# Fitting a helical minibinder to a bacterial glyoxalase-family enzyme

The surface this binder covers is a patch of β-strands bearing tryptophan, valine and leucine side chains, bordered by loops rich in proline, glycine and phenylalanine. It belongs to a bacterial enzyme of the catechol 2,3-dioxygenase-like lactoylglutathione lyase family. All structures and binding effects here are computed rather than measured, so they may be mistaken.

Target sequence: MALQMCHVMPFLATTQPEKARAFYCDVLGMRLEEDSPFALVVKAANASVRIQKVQAFTPSPFTALGWHVDDIETAARQLQSKGVTFEHFEGMNQNDLGIWASPGGAQVCWFKDPDGNLLSLTQFA

Starting binder, 81 residues: SNAEILEAFGQAMKKAYEDFIEAFKKDPSEEKKEGFARRAGNILKGFLKKYGLDFGDPESPKVITPLLAEHEIFMMVMRRL

Predicted starting complex, target first:
Amino acid sequence: MALQMCHVMPFLATTQPEKARAFYCDVLGMRLEEDSPFALVVKAANASVRIQKVQAFTPSPFTALGWHVDDIETAARQLQSKGVTFEHFEGMNQNDLGIWASPGGAQVCWFKDPDGNLLSLTQFA
Amino acid sequence: SNAEILEAFGQAMKKAYEDFIEAFKKDPSEEKKEGFARRAGNILKGFLKKYGLDFGDPESPKVITPLLAEHEIFMMVMRRL
Repeated sequence: MALQMCHVMPFLATTQPEKARAFYCDVLGMRLEEDSPFALVVKAANASVRIQKVQAFTPSPFTALGWHVDDIETAARQLQSKGVTFEHFEGMNQNDLGIWASPGGAQVCWFKDPDGNLLSLTQFA
Repeated sequence: SNAEILEAFGQAMKKAYEDFIEAFKKDPSEEKKEGFARRAGNILKGFLKKYGLDFGDPESPKVITPLLAEHEIFMMVMRRL
């Protein structure tokens, strides 16, 4: 079985389906593929993300989903203009957009969806 | 404080990465990458243990999250070399 030949489908959870739908579709610009009683499915260029409709959950303390972007400053400014607040971690040297420039040259910023799932944008050098 | 913990972690990770890059430029091998992976993992585990970080404590996610996030980025950057 060659799973490397298959497309992955990430799974997330939401207790707030209407807010999640607006966030992923209107703010992040992902295409809605499905809105059923059990899940939202939203599509980016390379993957369908399945967001399970649940009654309760606690978000993980690590990044649940991230995007590789070509121009993180432009992408971050566009998300900020749509109301995204970027995470600022005390002791991490981040600029006003929350972008951290790592010693290896990767630039990263973090933000949360309505349910507190941690998301990120990464621009590699 | 949480800021001091994260700052100290960042400096330790940066040093480990810089040492790795210096060695990797001389010998670009999987052994050097594996060495960095072990050192970075030990730094993370050491900080989690030293500060008694617990996912059930409401204040722990404020420190655990950026520790995990920074470690993840160093690993991703290393794997792309």

The binder's third helix supplies most of the interface, running from target Pro61 and Phe89 across Trp110, Val108 and Trp100 to Phe124. Its first helix rests on the target loops around Gly91 and Pro103. Each step makes one or more swaps in the incumbent, the best design so far, and is judged against it.

## Step 1: E72T/V77Y

In the third helix, binder Glu72 grazes target Thr63, and Val77 rests on target Gly104. With threonine and tyrosine in their places, predicted affinity falls. The variant has no reliable pose. Glycine lets a neighbor approach the backbone closely, so a tyrosine ring may lack room, but either swap could be responsible.

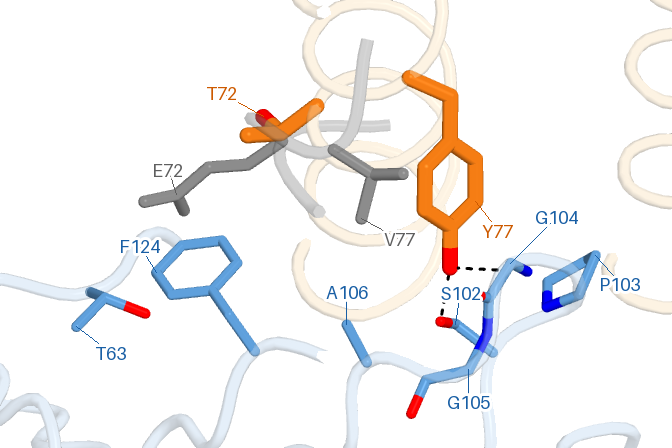
V77Y/E72T near target Thr63, Gly104 and Phe124, with old side chains gray, new ones orange and target residues blue. In every panel, a dashed line is a polar contact in that particular model; some don't hold up in repeat predictions, and the text doesn't count them.

## Step 2: T65F/A69D/V77I

Binder Thr65 hydrogen-bonds to the backbone of target Pro61 and touches Phe89. Ala69 lies against target Trp110, and Val77 against Gly104. The calculation strongly disfavors this combination and cannot place it with confidence. Burying a charged aspartate against tryptophan is a plausible cost, though the two larger side chains may also crowd the interface.

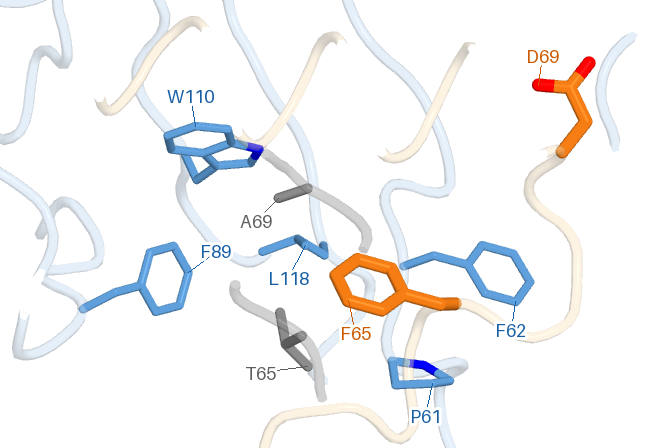
T65F/A69D overlaid on the incumbent's pose, near target Pro61, Phe89 and Trp110.

## Step 3: I64V/A69Y

These swaps trim binder Ile64, which touches target Pro61, and enlarge Ala69, which faces target Trp110. The result is a far poorer predicted binder, with no dependable pose. Tyrosine may not fit where a methyl group sat, although the shorter residue at 64 could contribute.

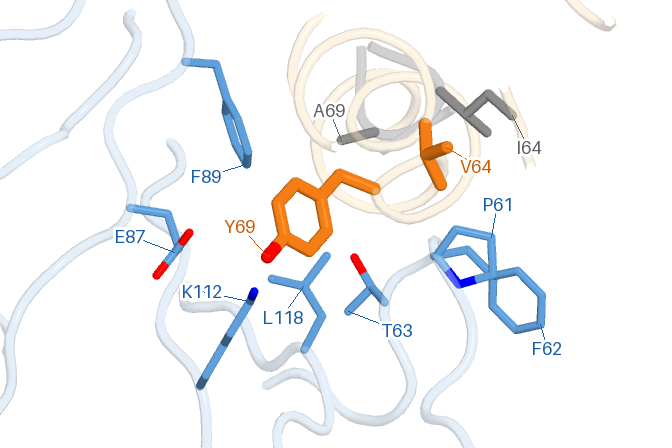
I64V/A69Y overlaid on the incumbent's pose, near target Pro61, Phe62, Phe89 and Leu118.

## Step 4: L6V

Leu6, in the binder's first helix, touches target Phe89, Gly91 and Met92. Shortening it to valine is predicted to be beneficial, and the variant becomes the incumbent. Val6 sits against target Glu90 and Gly91. A compact side chain probably lets the helix settle more comfortably on this loop.

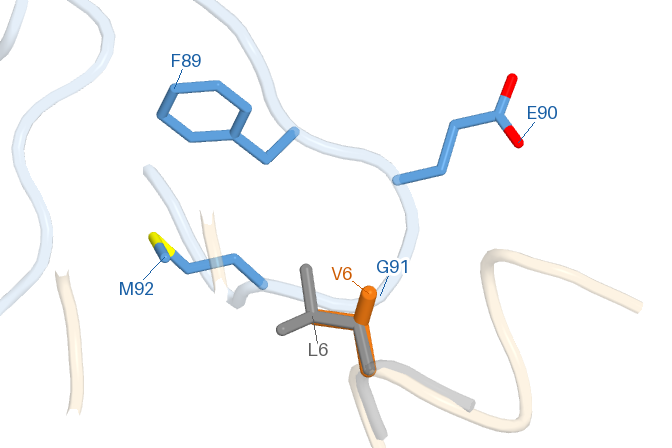
L6V beside the target loop from Phe89 to Met92.

## Step 5: E72D/V77D

Binder Glu72 has no consistent partner in the incumbent, while Val77 still meets target Gly104. Making both aspartate is predicted to be neutral, so the incumbent stays. Asp77 keeps the Gly104 contact and hydrogen-bonds to target Ser102, while binder Val6 and Met76 pick up target Met92 and Thr122, respectively. The cost of stripping water from a carboxylate may cancel these gains.

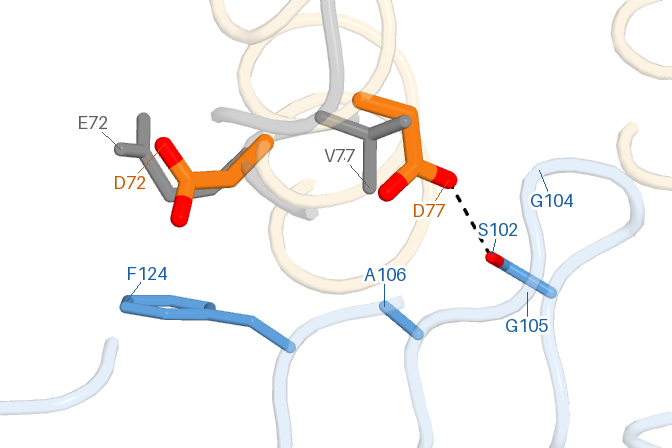
V77D/E72D with target Ser102, Gly104 and Phe124.

## Step 6: P58I

Binder Pro58 lies near the start of the third helix and makes no lasting contact with the target. With isoleucine there, predicted affinity is much lower and the pose becomes uncertain. Contacts do not explain the loss. Proline restricts the backbone and often suits a helix's first turn, so its role may be structural.

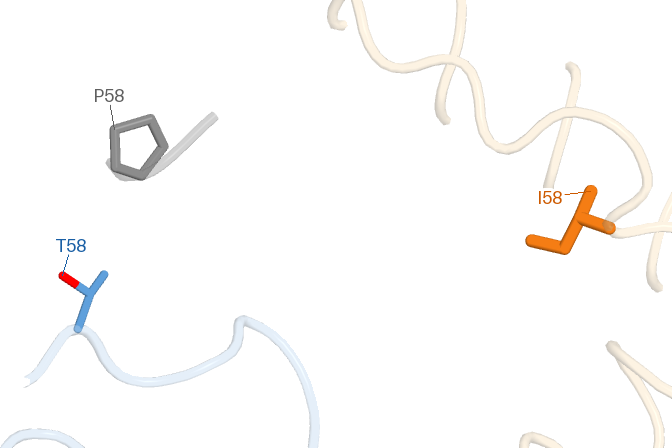
P58I overlaid on the incumbent's pose, with target Thr58.

## Step 7: E7R/I73V

Binder Glu7 only brushes target Gly91, whereas Ile73 presses on the target's strand residues Trp100 and Val108. Predicted affinity rises, and both swaps are carried forward. Arg7 remains peripheral, but Val73 keeps both partners and adds target Trp110. The smaller side chain may seat the helix closer to the strands, although the charge reversal at 7 could also help.

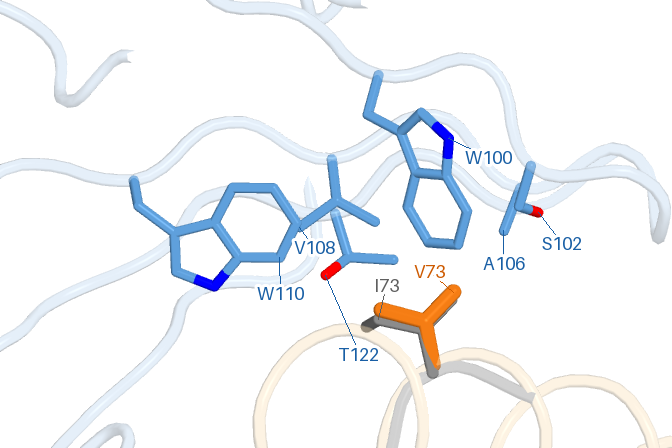
I73V among target Trp100, Val108 and Trp110.

## Step 8: V6M/R7E

Binder Val6, against target Glu90 and Gly91, becomes methionine, and Arg7, at the edge of Gly91, reverts to glutamate. The pair is disfavored by the calculation. Both positions keep their contacts, but binder Glu70 loses target Met92. The longer methionine might disturb packing along the loop, or Glu7 might be repelled by target Glu90.

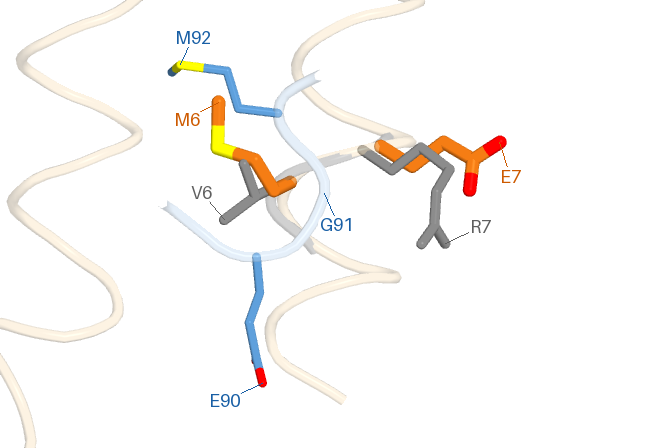
V6M/R7E beside target Glu90, Gly91 and Met92.

## Step 9: R80F

Near the binder's C-terminus, Arg80 lies against target Phe124. Phenylalanine here is predicted to be strongly deleterious, and no trustworthy pose emerges. Although aromatic rings can pair well, arginine may better suit this edge of the site, since it can lean on a ring while keeping its charge in water.

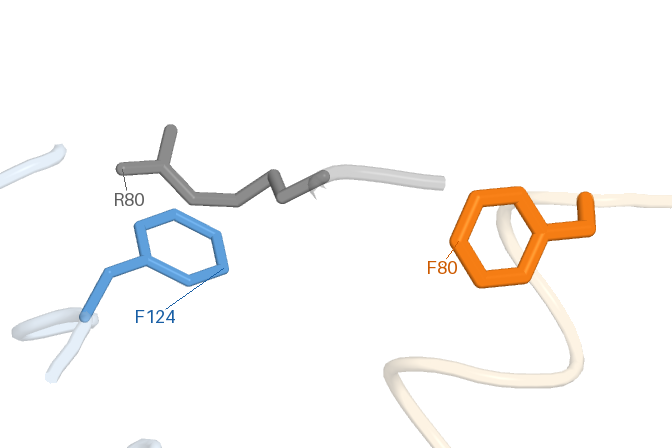
R80F overlaid on the incumbent's pose, beside target Phe124.

## Step 10: V6E/V73S

Two binder valines become polar: Val6, on target Glu90 and Gly91, and Val73, on target Trp100, Val108 and Trp110. Predicted affinity falls sharply, leaving the binder's placement unresolved. Glutamate would bring like charge near Glu90, and serine would cover little of the nonpolar strand surface. Either could account for the loss.

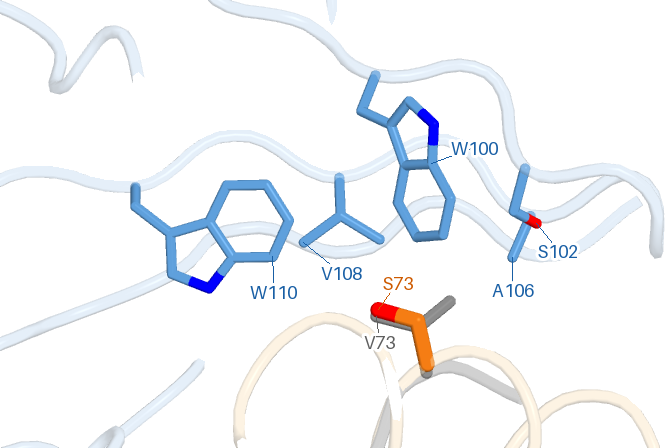
V73S overlaid on the incumbent's pose, among target Trp100, Val108 and Trp110.

## Step 11: P61L/T65I/E70M

The binder's own Pro61 has no stable target contact. Its Thr65 touches target Pro61 and Phe89, hydrogen-bonding to the former's backbone, and its Glu70 lies on target Met92 and Trp100. This variant is a better predicted binder and takes over as the incumbent.

Leu61 grazes target Pro61, Ile65 keeps both partners without the hydrogen bond, and Met70 retains Met92 and Trp100. Elsewhere, binder Val6 gains target Met92, and Ile64 loses target Pro61. Nonpolar side chains probably match these nonpolar partners better, but no single swap can take the credit.

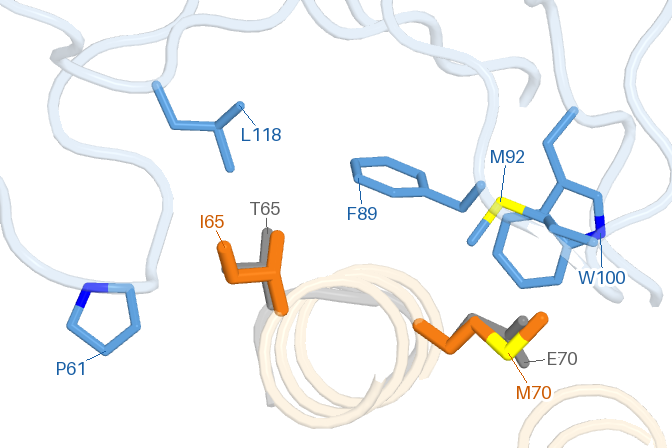
T65I/E70M with target Pro61, Phe89, Met92 and Trp100.

## Step 12: K25R

Lys25, in the binder's first helix, has no regular contact with the target. Swapping it for arginine leaves predicted affinity about the same, and the incumbent is retained. Arg25 finds no partner either, consistent with a swap that preserves charge away from the interface.

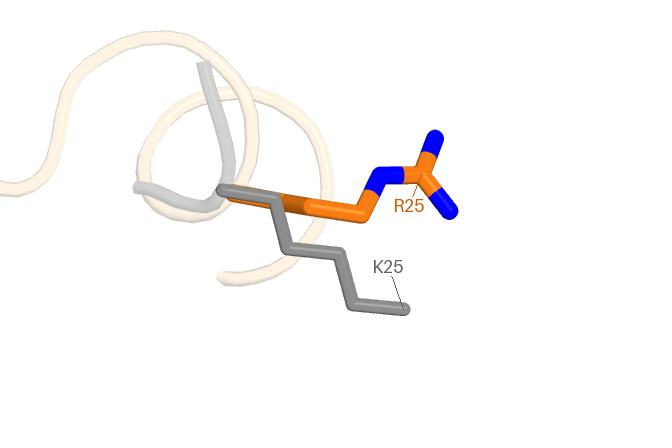
K25R, with no target residue near enough to be drawn.

## Step 13: A69F

Binder Ala69, against target Trp110, becomes phenylalanine. The calculation disfavors the swap. The ring reaches target Phe62, Phe89, Trp110 and Leu118, yet binder Leu68 loses target Pro61. More contacts need not mean a better fit: the ring may wedge the helix away from the surface. The aspartate and tyrosine variants are also consistent with a need for a small, nonpolar residue here.

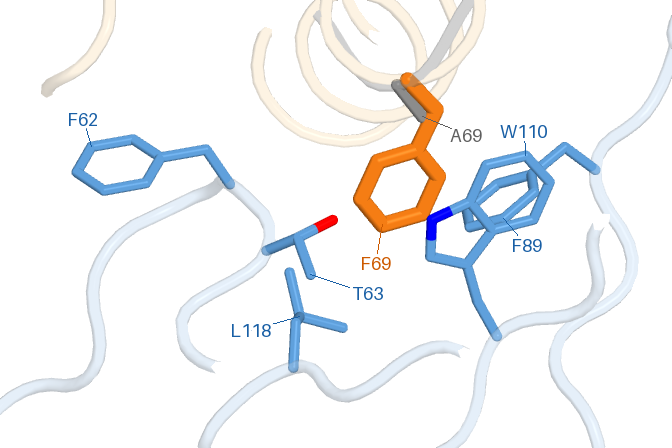
A69F among target Phe62, Phe89, Trp110 and Leu118.

## Step 14: R7N/I65M/M70L

Binder Arg7 skims target Gly91, Ile65 covers target Pro61 and Phe89, and Met70 meets target Met92 and Trp100. Together, the swaps give a poorer predicted binder. All three positions keep their partners, and Met65 extends to target Lys112 and Leu118. Binder Leu61 and Ile64 settle onto target Pro61, while Val6 loses target Met92. These contacts offer no clear explanation, though side-chain shape may matter as much as hydrophobicity.

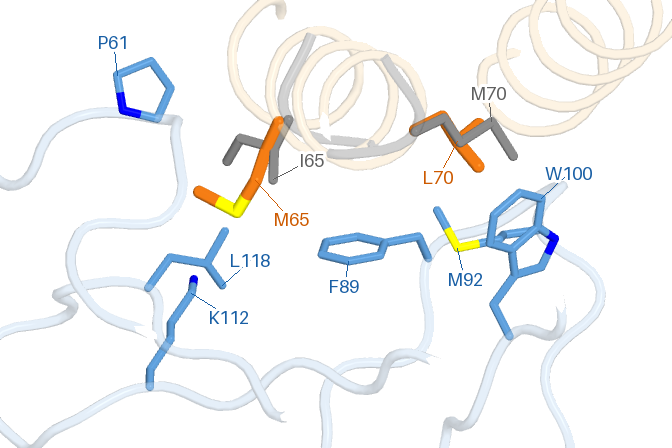
I65M/M70L with target Pro61, Phe89, Met92, Trp100, Lys112 and Leu118.

## Step 15: R7Y/L68V/R80L

In the incumbent, Arg7 lightly touches target Gly91, Leu68 rests on target Pro61, and Arg80 on target Phe124. Predicted affinity is lower after these swaps. Tyr7 and Leu80 keep the old contacts, while Val68 trades Pro61 for target Phe62. Valine's shorter reach or the removal of two positive charges could be the cause.

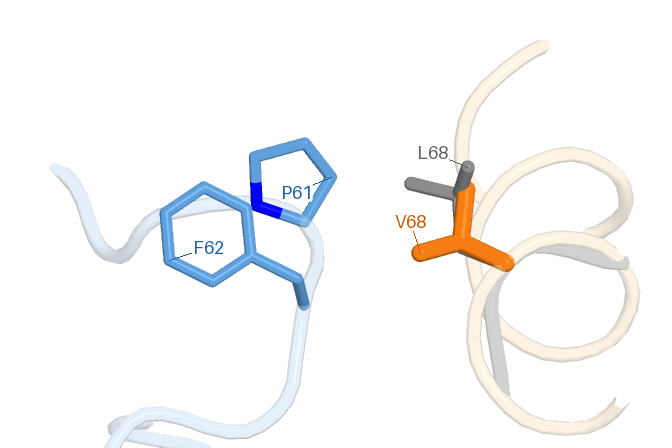
L68V beside target Pro61 and Phe62.

## Step 16: R7H/Y17N/V77Y

Binder Tyr17 and Val77 meet target Gly104 from different helices, and Arg7 sits at the fringe of target Gly91. The combination is heavily disfavored by the calculation. His7 stays marginal and Tyr77 still meets Gly104, but Asn17 only grazes target Pro103 and Gly104. Losing the ring at 17 may loosen the hold on this loop, and tyrosine at 77, also present in step 1, may crowd it.

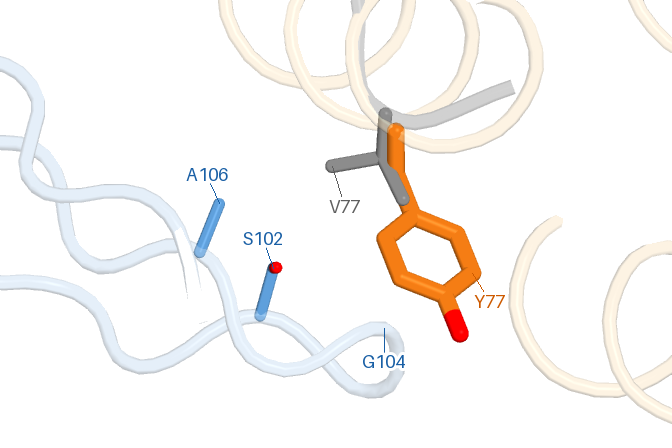
V77Y near target Ser102, Gly104 and Ala106.

## Step 17: L61Y/R80F

Aromatic rings replace binder Leu61, which just reaches target Pro61, and Arg80, which leans on target Phe124. Predicted affinity falls steeply. Binder Tyr61 and Ile64 now both lie against target Pro61, and Phe80 keeps Phe124, so the contacts do not account for the drop. R80F is the likelier cause, given its predicted effect alone in step 9.

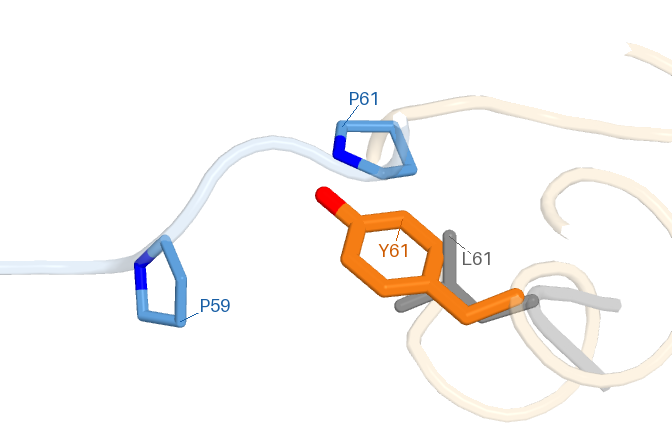
L61Y near target Pro59 and Pro61.

## Step 18: V73T

Binder Val73 nestles among target Trp100, Val108 and Trp110, and threonine exchanges one of its methyl groups for a hydroxyl. The swap is predicted to be neutral, so valine stays. Thr73 holds Trp100 and Val108 but loses Trp110. A small, branched shape seems to matter more here than strictly nonpolar character. The serine in step 10 lacks that branch, though it comes with a second swap.

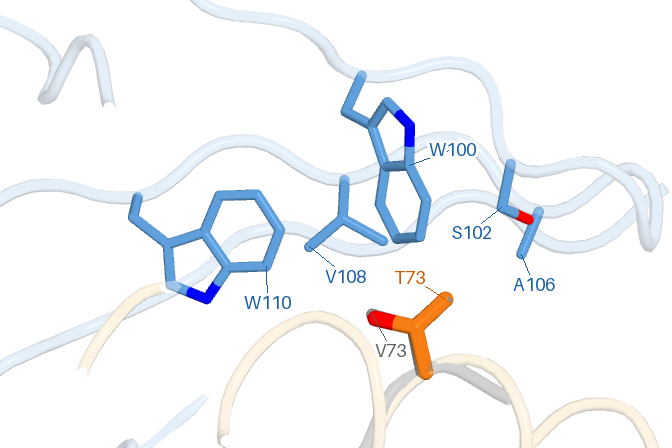
V73T among target Trp100, Ser102, Val108 and Trp110.

## Step 19: V6Y

Binder Val6 now touches target Glu90, Gly91 and Met92. Tyrosine in its place makes a much poorer predicted binder. Tyr6 meets target Phe89 and Glu90 but gives up Gly91 and Met92, while binder Leu61 gains firmer contact with target Pro61. The ring is probably too large to nest against the loop, in keeping with valine's advantage over leucine.

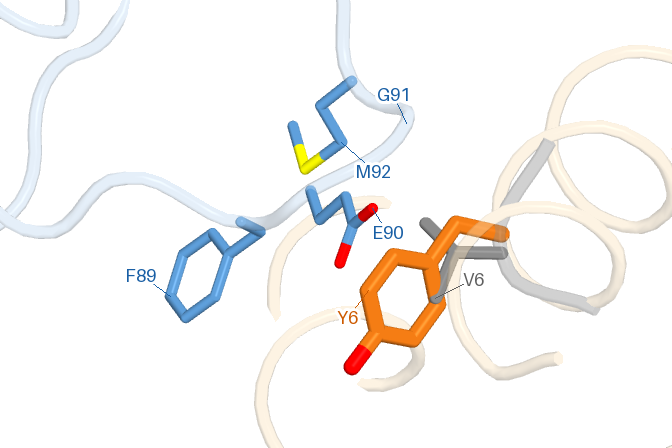
V6Y beside the target loop from Phe89 to Met92.

## The final design and what the target wants

The best design is the incumbent from step 11. It carries L6V/E7R/P61L/T65I/E70M/I73V and is a far better predicted binder than the start, with a confidently modelled interface.

Final sequence: SNAEIVRAFGQAMKKAYEDFIEAFKKDPSEEKKEGFARRAGNILKGFLKKYGLDFGDPESLKVIIPLLAMHEVFMMVMRRL

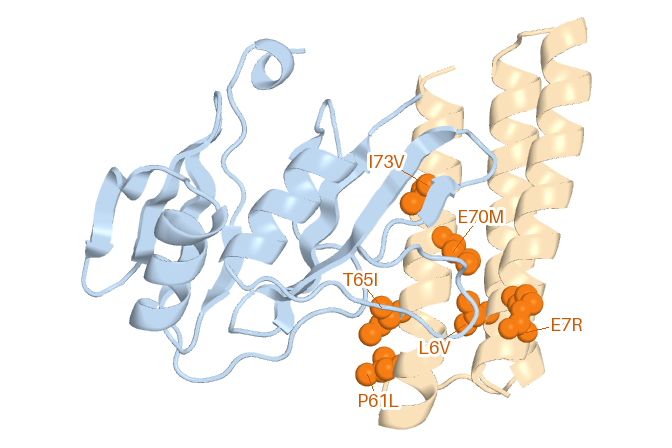
The final complex, with the target pale blue, the binder pale orange and side chains that differ from the start as orange spheres.

The predictions favor small side chains where the binder's third helix crosses the target's tryptophans: alanine at 69 and valine at 73, where threonine is tolerated. Around them, they favor a nonpolar set, with Ile65 on target Pro61 and Phe89, Met70 on target Met92 and Trp100, and Leu61 at the margin. Binder Pro66, Phe74 and Met76 also line the interface but are never varied.

At the rim, the calculation prefers compact valine at binder position 6, against the target's Glu90–Met92 loop, and arginine at 80, against target Phe124. It also favors keeping binder Pro58 despite its lack of a steady contact. Support for binder Arg7, Tyr17 and Leu68 is less direct, since they change only alongside other residues.

The clearest things to avoid are tyrosine at 6 and phenylalanine at 69 or 80. Combined swaps also cast doubt on acidic residues at 6 or 69, serine at 73 and tyrosine at 69 or 77. On this surface, predicted affinity appears to depend more on a close fit than on added bulk or extra contacts.